Shaping a minibinder for a Clostridium BMC domain protein

The target is a BMC domain-containing protein from Clostridium, of the family that builds bacterial microcompartment shells. Its site is a mostly helical surface, bordered by strand residues and a loop.

Target sequence: MNKSIGIIETLGYTAALIAADMMLKMAYVDIVKIETIGSGLVSTIIEGDIESVKVALEVGAEAARSSGELIGIHSIAKPLLDLKHEVL

Starting binder, 92 residues: SEEEAEELIRKALGHLEAVKQLAKQSPSIRRFYERNPKKIERVVELLEERELEEALEVIEKIIGIEEEEGDENGFQIMRELYEIVEEAYELQ

In silico complex, binder last:
């Protein structure tokens, strides 16, 4: 069963790291990846149930804004199947 | 100002605390952290003691290691830390 996905995008690693730490402390989510995507942009991907992801993104966005620059947040609700393996 | 420098030092410590916690869950952060655990601990100690010039020296060594390893995440993580601490040092 696929988990819901959250994505938080920041300018720089400091905002990303601090946001990720806060998300782990305040919600039941896992960090899937933190990586630079070019031009100083850092993408942090989390997973968990949809309610946990929503809580995480809210607290993570606040942490990112207070420690640096938040670019955006996104969520994808629990897909029916792994997106790589399902045609719907 | 000295208050601005203190705020930057707290930000730098938060940056490193986050690295330590994320190493528990992120394989890429874990690889970076485990390559440099004692040096990272030393940077934390130096920042807590406000020995900023020595902290910058250790951070620069880690940057060199990460650059040689080709770890773009580790390199950028530590370069950004360097910039924060360097700014704090210049404000003192």
């Amino acid at each position: 069963m696929n988990k819901s996905i959250g994505i938080i995008e920041t300018l720089g690693y400091t905002a990303a790291l601090i946001a990720a730490d806060m998300m782990l402390k305040m919600a039941y989510v896992d960090i899937v990846k933190i990586e630079t995507i070019g031009s100083g942009l850092v993408s942090t991907i989390i997973e968990g149930d949809i309610e946990s992801v929503k809580v995480a993104l809210e607290v993570g966005a606040e942490a990112a804004r207070s420690s640096g620059e938040l670019i955006g947040i996104h969520s994808i609700a629990k897909p029916l199947l792994d997106l790589k393996h399902e045609v719907l | 100002s000295e208050e601005e420098a203190e705020e930057l030092i707290r930000k730098a410590l938060g940056h490193l605390e986050a690295v330590k916690q994320l190493a528990k869950q992120s394989p890429s952060i874990r690889r970076f952290y485990e390559r440099n655990p004692k040096k990272i601990e030393r940077v934390v100690e130096l920042l807590e003691e406000r020995e900023l010039e020595e902290a910058l020296e250790v951070i620069e060594k880690i940057i060199g290691i990460e650059e040689e390893e080709g770890d773009e995440n580790g390199f950028q993580i530590m370069r950004e830390l360097y910039e924060i601490v360097e700014e704090a040092y210049e404000l003192q």

The binder's first helix lies along the target's Thr14, Leu17 and Asp21, while its fifth meets Tyr13 and Thr14. Every structure and effect on binding here is a model's prediction, not a measurement. Each step mutates the best binder so far, the incumbent.

What happens with Ala18 to Arg, Leu22 to Phe, Asn73 to Ser and Glu80 to Met? The variant underperforms badly in silico, with no reliable placement. Ala18 and Leu22 sit against the target's Leu17, where larger side chains may crowd, and methionine cannot make Glu80's hydrogen bonds to the target's Tyr13 and Thr14. No one mutation can be singled out.

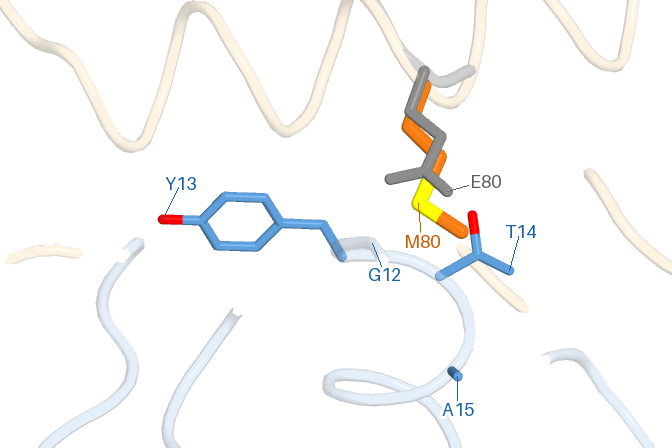
Glu80 to Met, laid onto the earlier pose, with the old side chain gray, the new one orange and the target's Gly12, Tyr13, Thr14 and Ala15 blue. Throughout, dashed lines are the polar contacts of just the one model drawn; only those that persist from model to model count as bonds in the text.

How about Lys11 to Leu with Ser28 to Val? The modelled interface improves greatly, and this becomes the incumbent. In the first helix, Leu11 gives up lysine's hydrogen bond to the backbone of the target's Ser67 and rests against both Ser67 and Thr14. Val28, in the second helix, only grazes the target. Nonpolar packing at position 11 is a plausible cause, though the mutations are not separated.

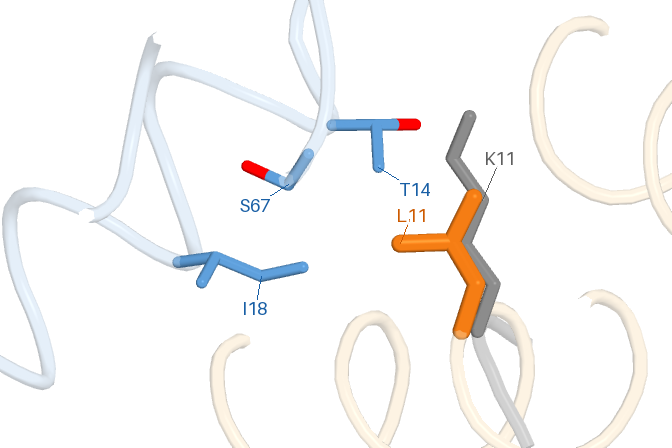
Lys11 to Leu beside the target's Thr14, Ile18 and Ser67.

What follows from Gly14 to Ile, Ala18 to Tyr, Gln76 to Phe and Ile84 to Gln? The result is far inferior by the score, and its position is uncertain. Gly14 and Ala18 are tiny residues facing the target's Ile18, so enlarging both may hold the helices apart.

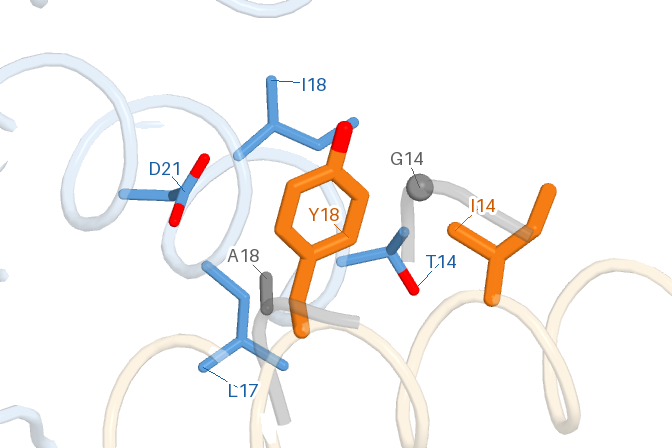
Ala18 to Tyr and Gly14 to Ile near the target's Thr14, Leu17, Ile18 and Asp21.

And Ile84 to Ser alone? The modelled interface deteriorates. Isoleucine in the fifth helix leans on the target's Thr14, whereas serine makes no lasting contact. Reach and nonpolar surface seem useful here.

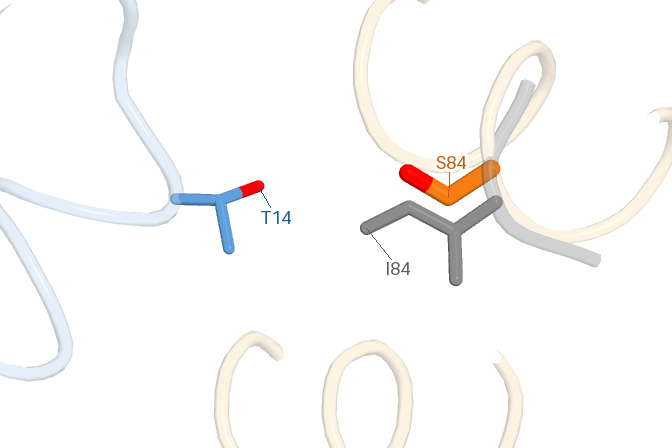
Ile84 to Ser next to the target's Thr14.

How do Glu72 to Met and Ile77 to Glu fare? They underperform heavily in silico, and the model cannot settle on a pose. Glu72 merely brushes the target's Thr36, but Ile77 nestles against its Tyr13 and Leu17. Putting a charge on that greasy patch is the likelier problem.

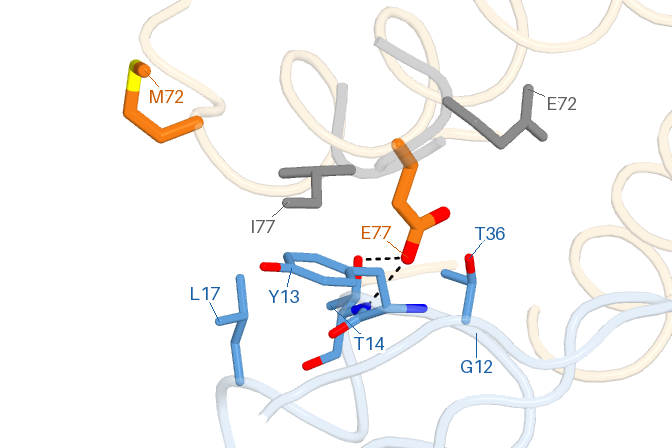
Ile77 to Glu and Glu72 to Met with the target's Tyr13, Leu17 and Thr36.

What does Glu80 to Ile do by itself? The modelled interface deteriorates sharply, leaving no dependable pose. Glu80 hydrogen-bonds to the backbone of the target's Tyr13 and Thr14, and to the Thr14 side chain. A carboxylate suits the exposed backbone NH groups at the start of a helix, and isoleucine cannot accept their bonds. This single mutation points to Glu80 as an anchor.

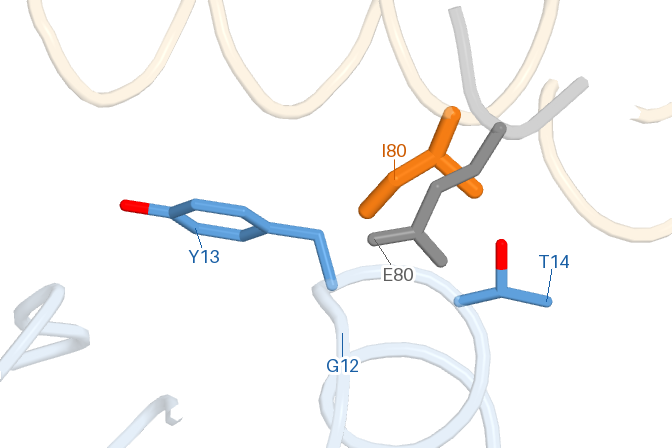
Glu80 to Ile at the target's Gly12, Tyr13 and Thr14.

What about Gln21 to Tyr, Leu22 to Met, Glu72 to Gln and Glu80 to Arg? The variant is inferior by the score. It also docks differently: Tyr21 hydrogen-bonds to the target's Glu62, Met22 moves to its Met26, Glu58, Val59 and Glu62, and Arg80 bonds to its Leu24 backbone. Losing the Glu80 anchor may be what lets the binder wander.

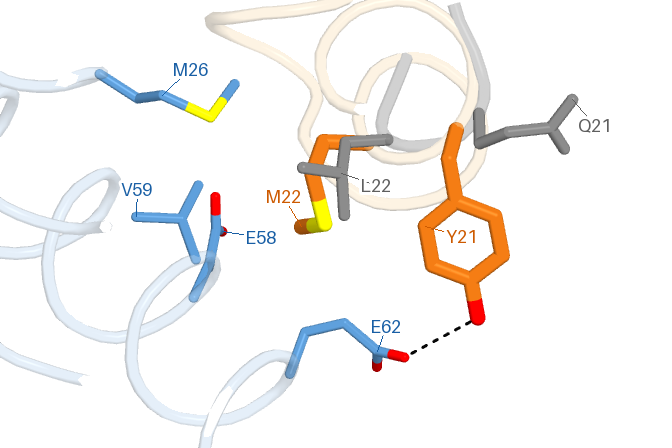
Leu22 to Met and Gln21 to Tyr, with the old binder laid onto the new pose, by the target's Met26, Glu58, Val59 and Glu62.

Where do Ala18 to Val, Gln21 to His, Glu72 to Ile and Glu80 to Lys lead? To a design that underperforms severely in silico, with no trustworthy pose. Lysine donates hydrogen bonds where Glu80 accepts them, and valine adds branching against the target's Leu17 and Ile18. Either could contribute.

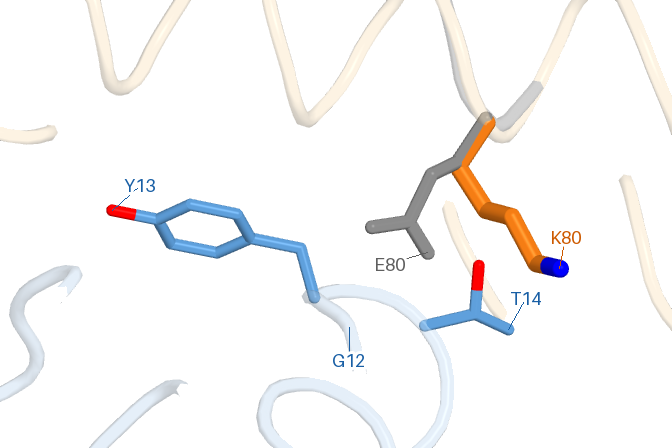
Glu80 to Lys, laid onto the earlier pose, at the target's Gly12, Tyr13 and Thr14.

What comes of Val28 to Ala, Ile29 to His, Glu72 to Asp and Ile84 to Gly? The modelled interface deteriorates. His29, in the second helix, gains a hydrogen bond to the target's Tyr13, but Asn73 loses its own, and Ile77 leaves the target's Leu17. The three shortened residues make no stable contact. One new bond apparently cannot offset these losses.

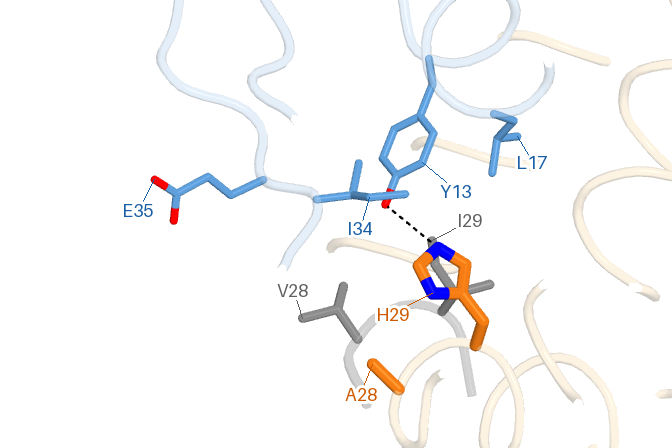
Ile29 to His and Val28 to Ala near the target's Tyr13, Leu17, Ile34 and Glu35.

How does the binder respond to Leu11 to Glu, Leu22 to Ile, Asn73 to Ser and Gln76 to Tyr? It is much inferior by the score and cannot be placed with confidence. Glutamate brings charge to the spot where Leu11 meets the target's Thr14 and Ser67. Isoleucine reshapes the contact with its Leu17, Ala20 and Ile34, and serine may be too short to bond to its Tyr13.

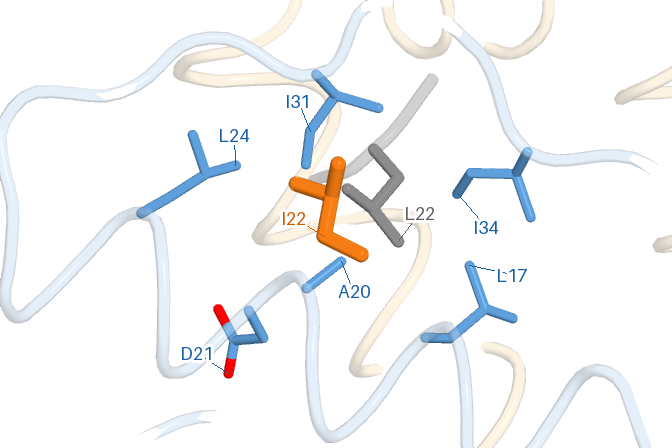
Leu22 to Ile among the target's Leu17, Ala20, Leu24 and Ile34.

What of Glu17 to Met, Leu22 to Ala, Glu72 to Phe and Ile77 to Phe? This set underperforms by a wide margin in silico, and its pose is unresolved. Positions 17 and 72 are peripheral, while Leu22 and Ile77 both cover the target's Leu17. Shrinking one and enlarging the other probably spoils that fit.

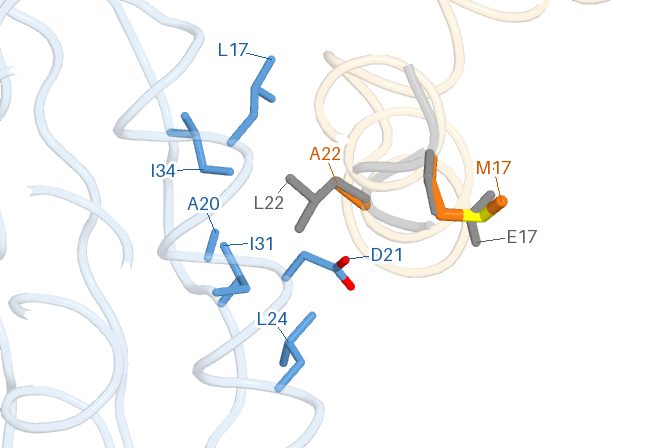
Leu22 to Ala and Glu17 to Met, laid onto the earlier pose, near the target's Leu17, Ala20, Asp21 and Ile34.

What does Asn73 to Asp do? It outperforms the incumbent in silico and replaces it. Asp73 keeps the hydrogen bonds to the target's Tyr13 and Thr36 backbone, and now lies against Glu35 and Thr36 too. The binder's Gln76 gains bonds to the target's Thr36 and Gly40 backbone, and Ile29 reaches Tyr13. A charged acceptor of nearly the same shape may hold the tyrosine hydroxyl better.

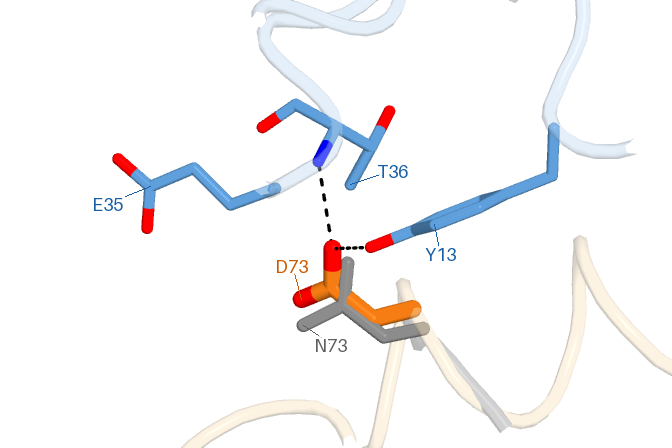
Asn73 to Asp beside the target's Tyr13, Glu35 and Thr36.

How do Gly14 to Lys, Gln25 to Asp, Ser26 to Met and Val28 to Tyr compare? They are inferior by the score. Lys14 reaches the target's Ile18, Met26 covers its Ile31 and Ile34, and Tyr28 bonds to its Ile34 backbone. However, the shorter Asp25 loses glutamine's bond to the target's Ile31 backbone and nearly leaves its Leu24, while the binder's Val19 and Ile29 lose packing. Those losses may outweigh the gains.

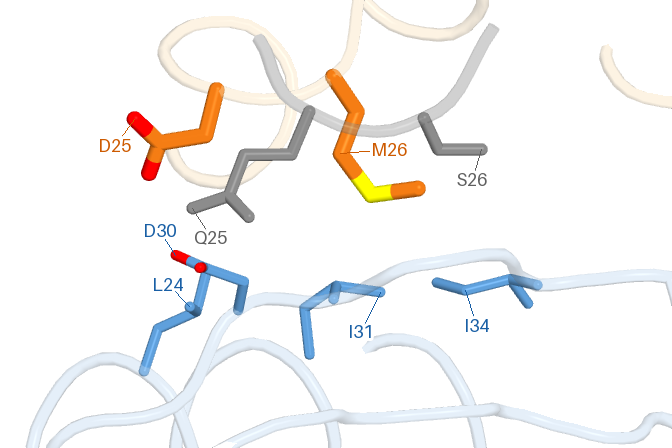
Ser26 to Met and Gln25 to Asp by the target's Leu24, Asp30, Ile31 and Ile34.

What happens with Ala18 to Asp, Val19 to Phe, Ile29 to Trp and Gln76 to Leu? The modelled interface deteriorates drastically, and no convincing pose emerges. Asp18 would face the target's Asp21, inviting repulsion, and two large rings replace compact side chains. Leucine also cannot make Gln76's hydrogen bonds to the target's Thr36 and Gly40.

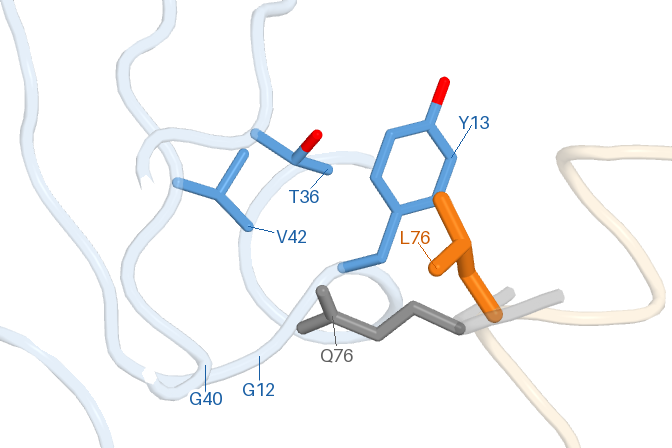
Gln76 to Leu near the target's Tyr13, Thr36, Gly40 and Val42.

And His15 to Tyr with Gln25, Asp73 and Gln76 each to Arg? The variant is far inferior by the score, with no secure placement. All four original residues hydrogen-bond to the target. Long, positive arginines are probably poor substitutes for the compact pair beside its Tyr13, though the causes cannot be separated.

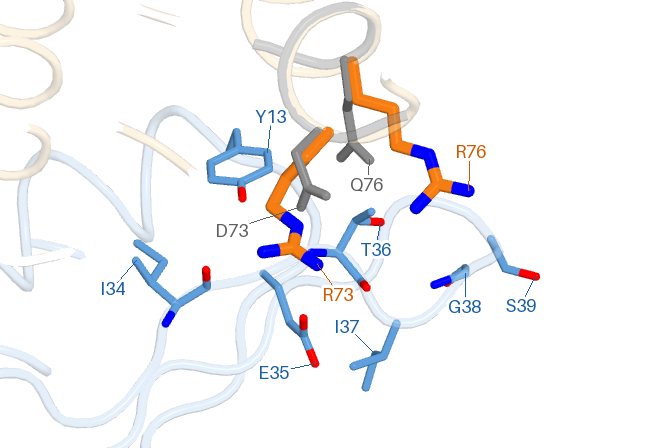
Asp73 to Arg and Gln76 to Arg, laid onto the earlier pose, by the target's Tyr13 and Ile34 through Ser39.

What do Gly14 to Ser, His15 to Leu, Ser26 to Leu and Ile40 to Phe bring? The modelled interface improves, giving a new incumbent. Ser14 and Ala18 now meet the target's Ile18. Leu15 drops histidine's hydrogen bond but still covers its Thr14 and Leu17, and Leu26 reaches from a loop to its Ile31 and Ile34. Phe40 stays clear of the target. Better nonpolar coverage may explain the gain, but the Met26 variant made similar contacts and, like this one, lost packing at Val19 and Ile29, so contacts alone do not settle it.

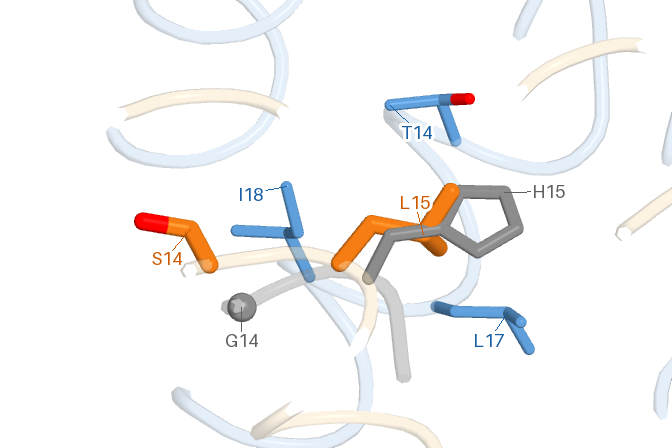
His15 to Leu and Gly14 to Ser against the target's Thr14, Leu17 and Ile18.

What about Asp73 to Lys with Glu80 to His? The pair underperforms badly in silico. Lys73 forms a salt bridge with the target's Glu35 and bonds to its Ile34 backbone, but loses the hydrogen bond to Tyr13. His80 keeps a bond to the target's Thr14 but none of glutamate's backbone bonds. The salt bridge seems a poor exchange.

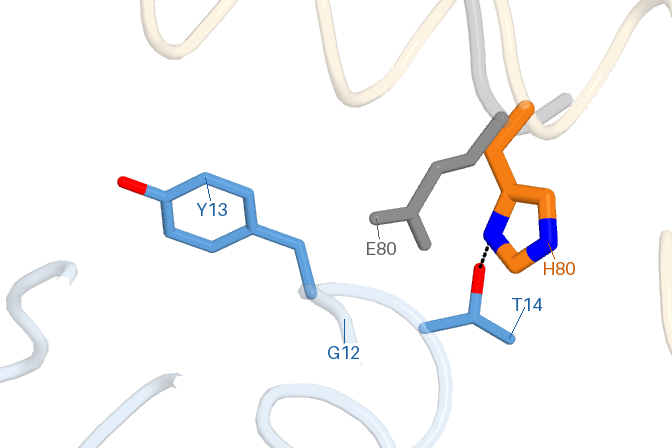
Glu80 to His at the target's Gly12, Tyr13 and Thr14.

The best design overall carries Leu11, Ser14, Leu15, Leu26, Val28, Phe40 and Asp73. It is far superior to the start by the score, and its interface is predicted with confidence.

Final sequence: SEEEAEELIRLALSLLEAVKQLAKQLPVIRRFYERNPKKFERVVELLEERELEEALEVIEKIIGIEEEEGDEDGFQIMRELYEIVEEAYELQ

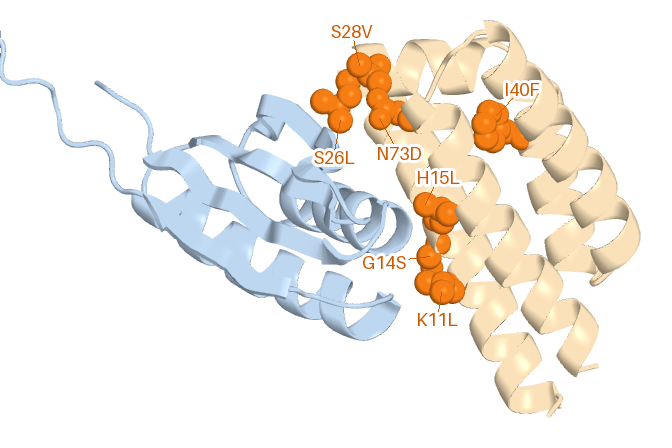
The final complex, with the target pale blue, the binder pale orange and the side chains that differ from the start as orange spheres.

The predictions favor two acidic side chains on the binder's fifth helix: Glu80 for the backbone of the target's Tyr13 and Thr14, and Asp73 for its Tyr13 side chain. Both are supported by single mutations, as is isoleucine over serine at position 84.

With less certainty, since the evidence comes from combined mutations, they favor aliphatic packing elsewhere: Leu11 and Leu15 on the target's Thr14, Leu22 and Ile77 on its Leu17, and Leu26 on its Ile31 and Ile34. Small residues appear to suit binder positions 14 and 18, and glutamine positions 21 and 76. The changes to avoid, by these predictions, are replacing Glu80, putting a positive residue at 73, adding bulk at 18 and bringing charge into the nonpolar contacts.